A tryptophan on a helix of the archaeal sulfurtransferase complex subunit TusB was the most distinctive residue of the site addressed here by a nanobody (VHH). Structures were computed rather than measured, as was each verdict on whether a replacement strengthened, weakened or preserved binding.

Target sequence: MSTLFVIGRPLETETVLATMEGLVAKGEEVHVIFVQGGVVNAADEKLMRRMSFASSLSCLDADAEVIDGVKRVDYLGWVRLIEECEKMVSWT

Starting nanobody sequence: QVQLVESGGGLVQAGGSLRLSCAASGYTDGIYLMGWFRQAPGKEREGVAAMFFDIPLILYADSVKGRFTISRDKGKNTVYLQMDSLKPEDTATYYCAAVLVNRGGKSSVQWGQGTQVTVSS

The predicted pose of the binder on its target:
Amino acid sequence: MSTLFVIGRPLETETVLATMEGLVAKGEEVHVIFVQGGVVNAADEKLMRRMSFASSLSCLDADAEVIDGVKRVDYLGWVRLIEECEKMVSWT
Amino acid sequence: QVQLVESGGGLVQAGGSLRLSCAASGYTDGIYLMGWFRQAPGKEREGVAAMFFDIPLILYADSVKGRFTISRDKGKNTVYLQMDSLKPEDTATYYCAAVLVNRGGKSSVQWGQGTQVTVSS
């Protein structure tokens, strides 16, 4: 089972991270895309290392400065992620 | 289950306008976004415009900003693409897409059949 998390704001709480880690602990794939105000997360080196459990980390912003290991994607890339995952959860 | 009905494609001279519409019918609960893609012969499919239903986000490809406008009918699951100042480079098959997410978080993508837009010089 695979879940895409759409993160539209800065991650300031453990709740979303704990949910993601719980899914991974069950052997499920977690994919993450940062959008809108959430793109700031992709430049946070400590946070991106904390999220290394994710099967992929993406950022919807062509001009964003992102940490190595985070993929910049466009709108088509986002739709492809949605198609590839079984579930989607929004945190906006 | 969800069906997408596209309309508005056709032949137009450069500088002209077309209005595409895409109506979602059937089981439409949980539509997360609707939007438009296009594919010209010999090219990769590309995103054109998208409108999200639950967050205030509209996306445009750089090549269409200022010329194309996506909009939505209130109370209906219909989106429109107003295409102004059309160029021969806009010639493509235009596809509507809808992303649906149910209460359990299961997601799916529905694609339309496509409508041809041809812009003559």

Residues were numbered sequentially along each chain, without an antibody numbering scheme. In the starting model, the nanobody's framework and CDR2 covered the target helix bearing Y75, W78 and V79, while CDR3 reached target I82, E83 and the stretch from E86 to M88. Each candidate was compared with the parent sequence, the best design at that point.

## Candidate 1: G105L

The model indicated that G105L weakened the interface with the target. Binder G105, in CDR3, had formed a hydrogen bond between its main chain and that of target M88. With leucine, no reliable pose emerged, and the glycine was retained.

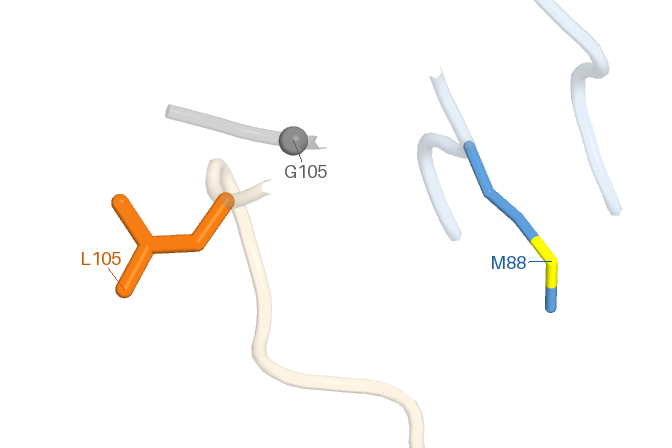
G105L near target M88, with the old side chain in gray, the new one in orange and target residues in blue. Here and below, any dashes link polar atoms that lie close in one sampled model; the text follows the consensus of the predictions, so the two can differ.

## Candidate 2: A50L

For the binder carrying A50L, predicted association was favored over that of the parent sequence. In CDR2, alanine had touched only target Y75, whereas leucine reached both Y75 and W78, plausibly filling space beside the two rings. Binder W111 gained packing against target L76 and V79, although binder I55 lost target T92 and binder L59 lost target L60 and W78. A50L was carried forward.

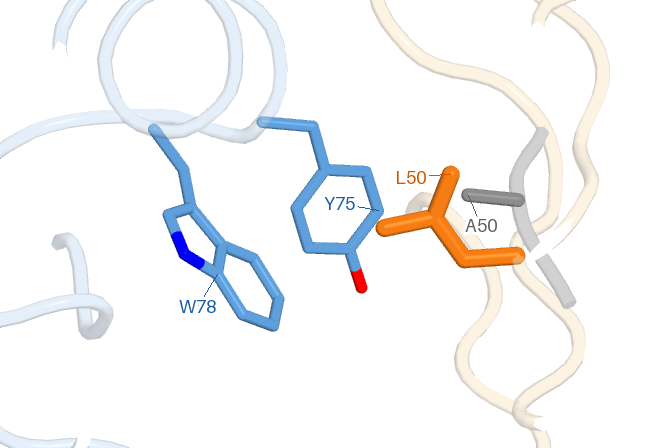
A50L beside target Y75 and W78.

## Candidate 3: G105A

Carrying G105A, the binder formed a much weaker predicted interaction than the parent sequence. A single added methyl group, at the residue that had bonded to the backbone of target M88, left no dependable pose. This suggested a need for glycine itself, which can adopt backbone angles unfavorable to other residues.

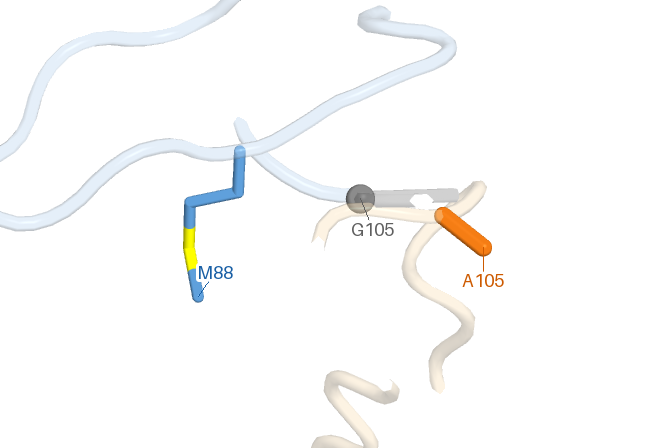
G105A near target M88.

## Candidate 4: G105D

The model indicated that G105D greatly weakened the interface. Aspartate brought a negative charge to the backbone pairing with target M88, and the binder could not be placed with confidence. Since neutral replacements had also fared poorly, charge was unlikely to be the whole cause.

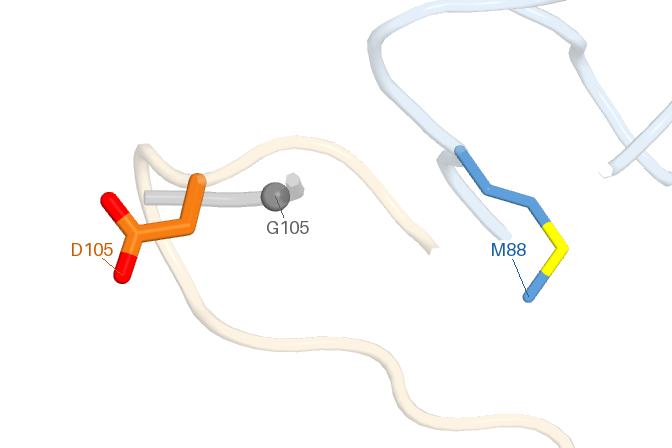
G105D near target M88, with the variant superposed on the parent's pose.

## Candidate 5: V109R

With V109R, predicted association was strongly disfavored relative to the parent sequence. This CDR3 valine had rested against target V79, I82 and E83. Arginine might in principle have paired with E83, but no credible pose was obtained; its length and charge probably suited this largely nonpolar patch poorly.

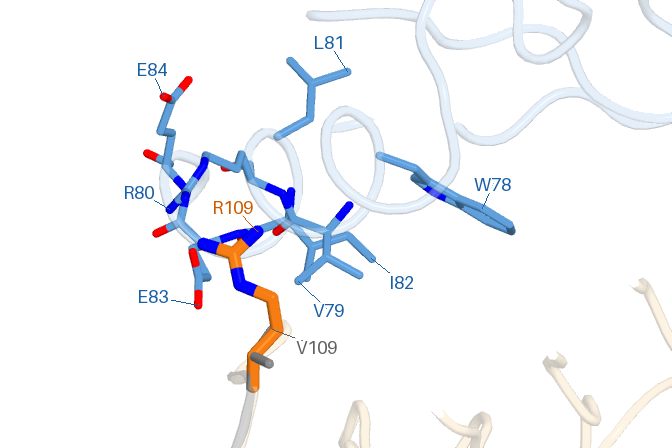
V109R beside target residues W78 through E84, with the variant superposed on the parent's pose.

## Candidate 6: V109L

Carrying V109L, the binder was predicted to interact more weakly than the parent sequence. Leucine preserved the contacts with target V79 and E83 but lost I82. Nonpolar character alone therefore seemed insufficient, and the compact, branched shape of valine appeared to fit the helix better.

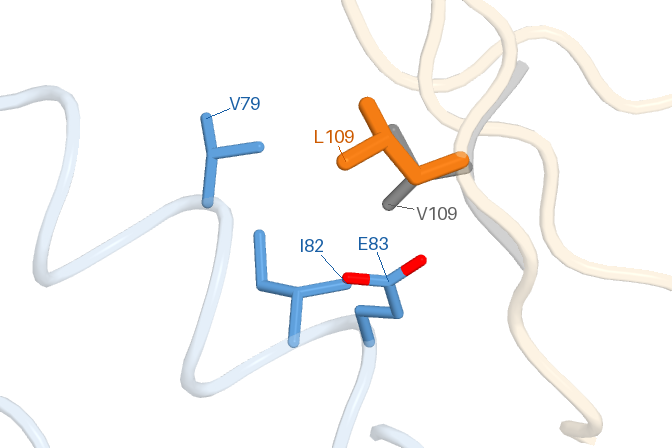
V109L against target V79, I82 and E83.

## Candidate 7: G105F

In the model, G105F severely weakened the interface. An aromatic ring replaced the glycine that had bonded to target M88, and the pose again became uncertain, consistent with a position intolerant of side chains.

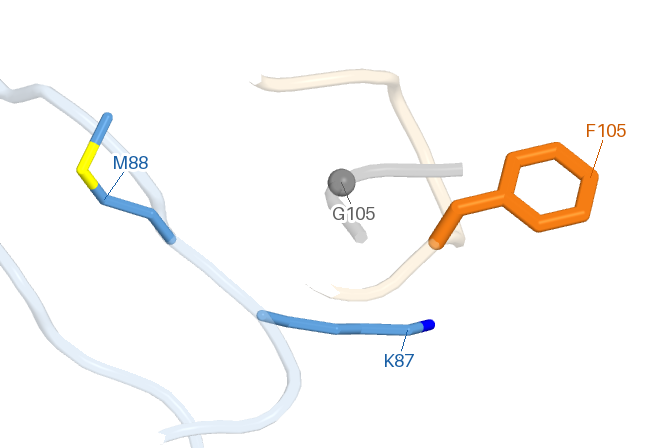
G105F near target K87 and M88, with the variant superposed on the parent's pose.

## Candidate 8: Y32T

For the binder carrying Y32T, computed association was far less favorable than for the parent sequence. The CDR1 tyrosine had packed against target M88 and formed a hydrogen bond with target S90. Threonine yielded no reliable pose, presumably because it offered a hydroxyl without the reach or broad surface of the ring.

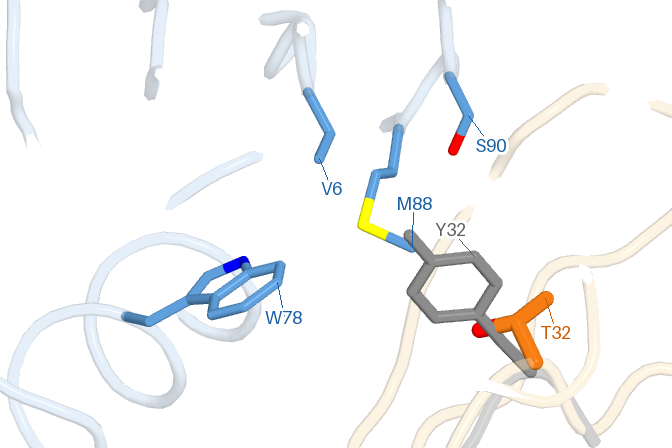
Y32T among target V6, W78, M88 and S90.

## Candidate 9: V99Y

Carrying V99Y, the binder formed a far weaker predicted interaction than the parent sequence. Valine, near the start of CDR3, had contacted target I82. The tyrosine variant could not be positioned with confidence, possibly because the space available was too small for a ring.

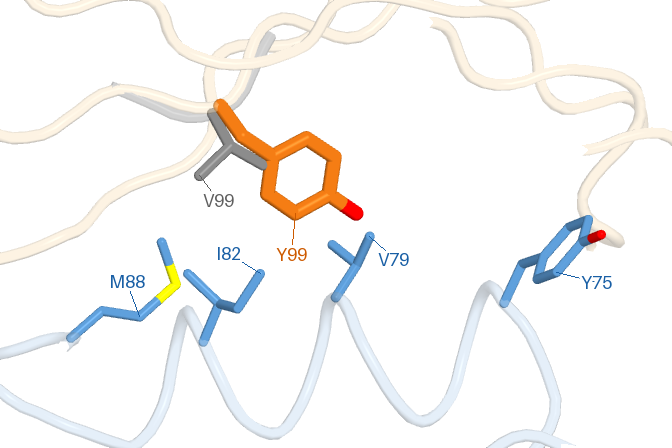
V99Y near target Y75, V79, I82 and M88, with the variant superposed on the parent's pose.

## Candidate 10: F52I

The model indicated that F52I strengthened the interface. Both residues at this CDR2 position packed against target W78, but with isoleucine, binder Y32 also reached W78 while giving up its hydrogen bond to target S90. The smaller side chain may have allowed closer packing around the tryptophan. F52I joined A50L in the parent sequence.

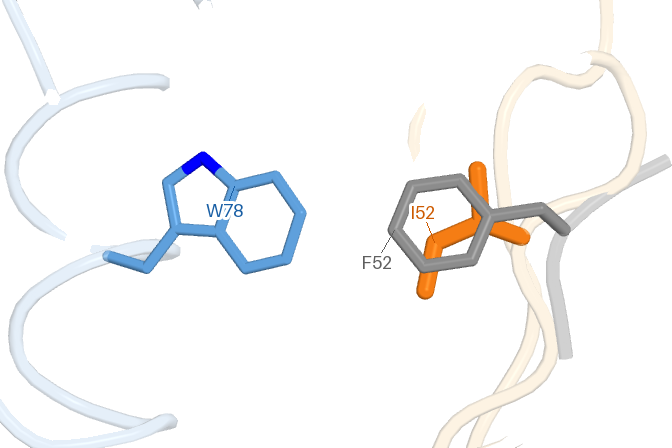
F52I against target W78.

## Candidate 11: I55L

For the binder carrying I55L, predicted association was about on par with that of the parent sequence. Either isomer at this CDR2 position touched target T92, suggesting that branching mattered little there. The isoleucine was kept.

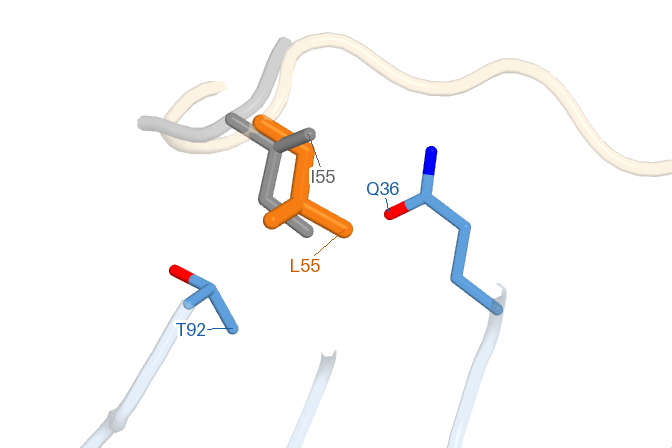
I55L near target Q36 and T92.

## Candidate 12: G105L

Carrying G105L on the updated parent sequence, the binder formed a much weaker predicted interaction. Leucine lost the backbone bond to target M88 and only grazed E86. Binder V99 gained target V79, but binder Y32 and L33 lost target W78, and binder V109 lost target I82. The disturbance thus appeared to spread well beyond the replaced residue.

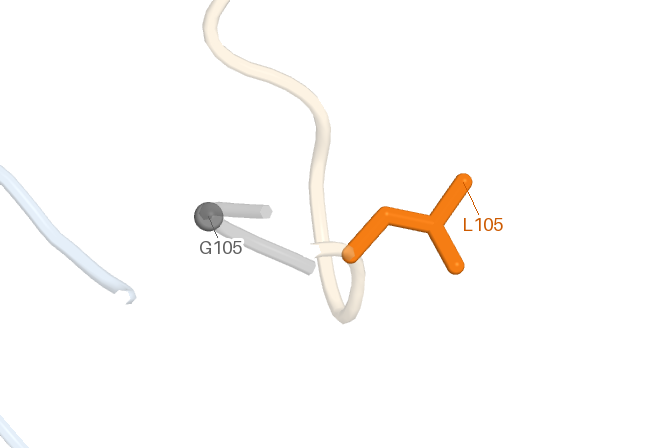
G105L with the parent superposed on the new pose, where no target residue was close enough to be drawn.

## Candidate 13: K106R

According to the model, K106R left the interface essentially intact. In CDR3, lysine and arginine alike made only marginal contact with target E86 and K87, so exchanging one positive side chain for another apparently changed little. The lysine remained.

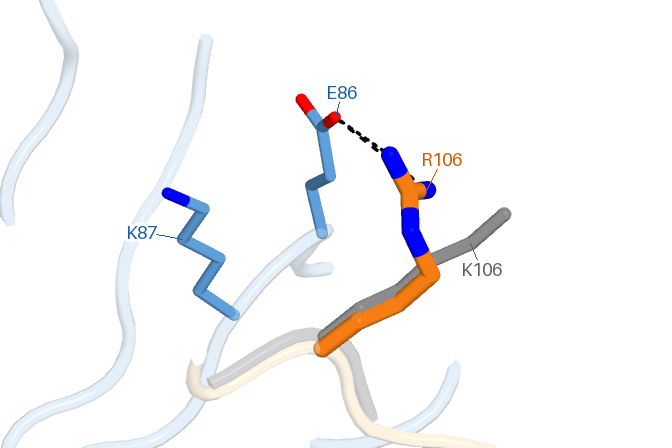
K106R near target E86 and K87.

## Candidate 14: L50A

With the reversion L50A, predicted association was strongly disfavored relative to the parent sequence. Alanine kept target Y75 but no longer reached W78; binder L33 also lost W78, and binder W111 lost target L76. Target Y75 exchanged its hydrogen bond to the backbone of binder Y60 for bonds to those of binder W36, V48 and A49. These evidently did not compensate for the lost packing, and leucine was retained.

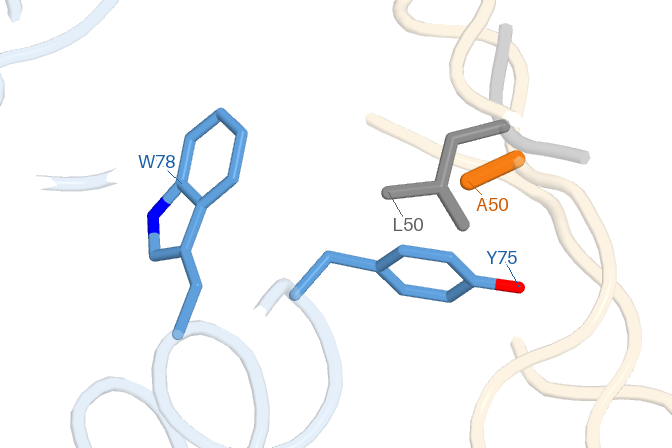
L50A beside target Y75 and W78.

## Candidate 15: S107V

Carrying S107V, the binder formed a stronger predicted interaction than the parent sequence. The CDR3 serine had been linked to target E86 through a hydrogen bond between the two backbones. Valine kept that bond and added packing against target I82, K87 and M88. Its nonpolar surface, and perhaps its preference for an extended backbone, suited this junction of helix and strand. S107V was carried forward.

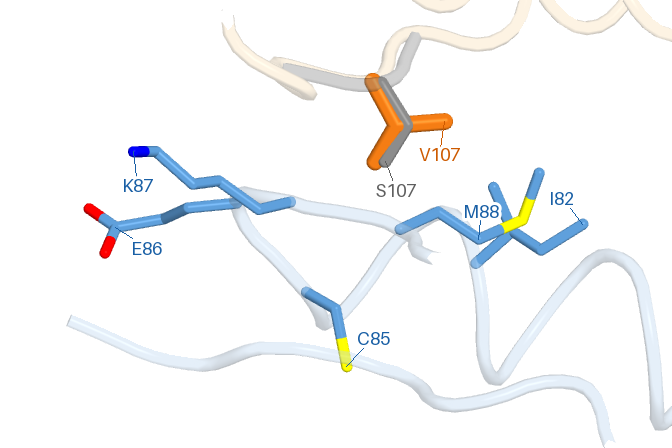
S107V among target I82, C85, E86, K87 and M88.

## Candidate 16: G105L

The model indicated that G105L, now alongside V107, greatly weakened the interface. This time leucine preserved the backbone bond to target M88 and also packed against K87, so the contacts did not explain the decline. Backbone strain from losing glycine remained a possible cause common to all replacements at this position.

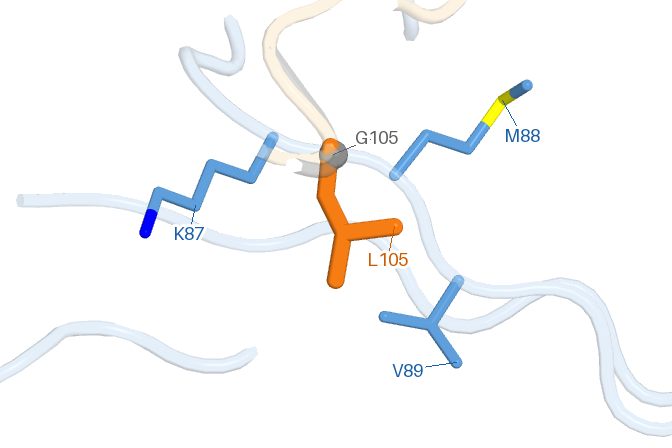
G105L near target K87, M88 and V89.

## Candidate 17: I52F

For the binder carrying the reversion I52F, predicted association was less favorable than for the parent sequence. Phenylalanine still contacted target W78, but binder I55 lost target T92. The larger ring may have fitted less well beside the tryptophan, in agreement with the earlier comparison, and isoleucine was retained.

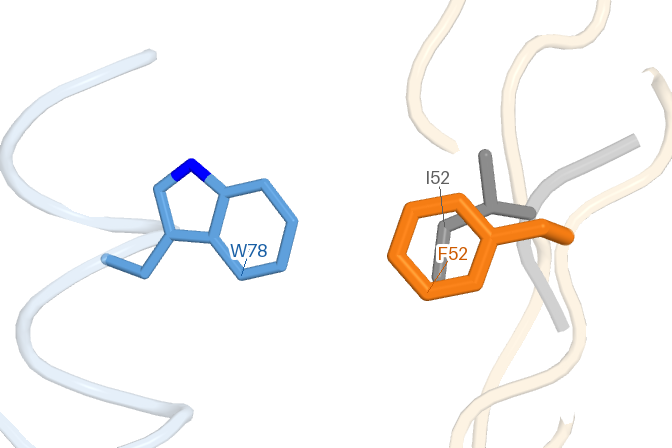
I52F against target W78.

## The resulting design

The best design overall carried A50L+F52I+S107V. Its interface was modelled with confidence, and its predicted binding was far better than that of the starting nanobody.

Final sequence: QVQLVESGGGLVQAGGSLRLSCAASGYTDGIYLMGWFRQAPGKEREGVALMIFDIPLILYADSVKGRFTISRDKGKNTVYLQMDSLKPEDTATYYCAAVLVNRGGKVSVQWGQGTQVTVSS

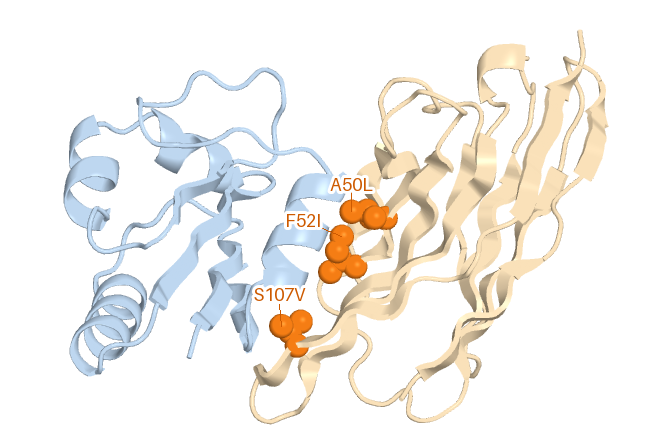
The final complex, with the target in pale blue, the binder in pale orange and side chains differing from the start as orange spheres.

The predictions favored close nonpolar packing along the target helix. Around target Y75 and W78, they preferred leucine to alanine at binder position 50 and isoleucine to phenylalanine at 52, with the ring of binder Y32 spanning target W78 and M88. Binder F37 and W111, neither of which was varied, covered target L76 and V79, and W111 also formed a hydrogen bond with target E83. Around target I82, compact valines were favored at binder positions 99, 107 and 109. Binder V107 and G105 supplied backbone hydrogen bonds to target E86 and M88, respectively.

Conservative replacements at binder positions 55 and 106 made little predicted difference. The changes to avoid, on this computed evidence, were shortening residue 32 or 50, enlarging residue 52, 99 or 109, and above all replacing G105, where every side chain tried was disfavored.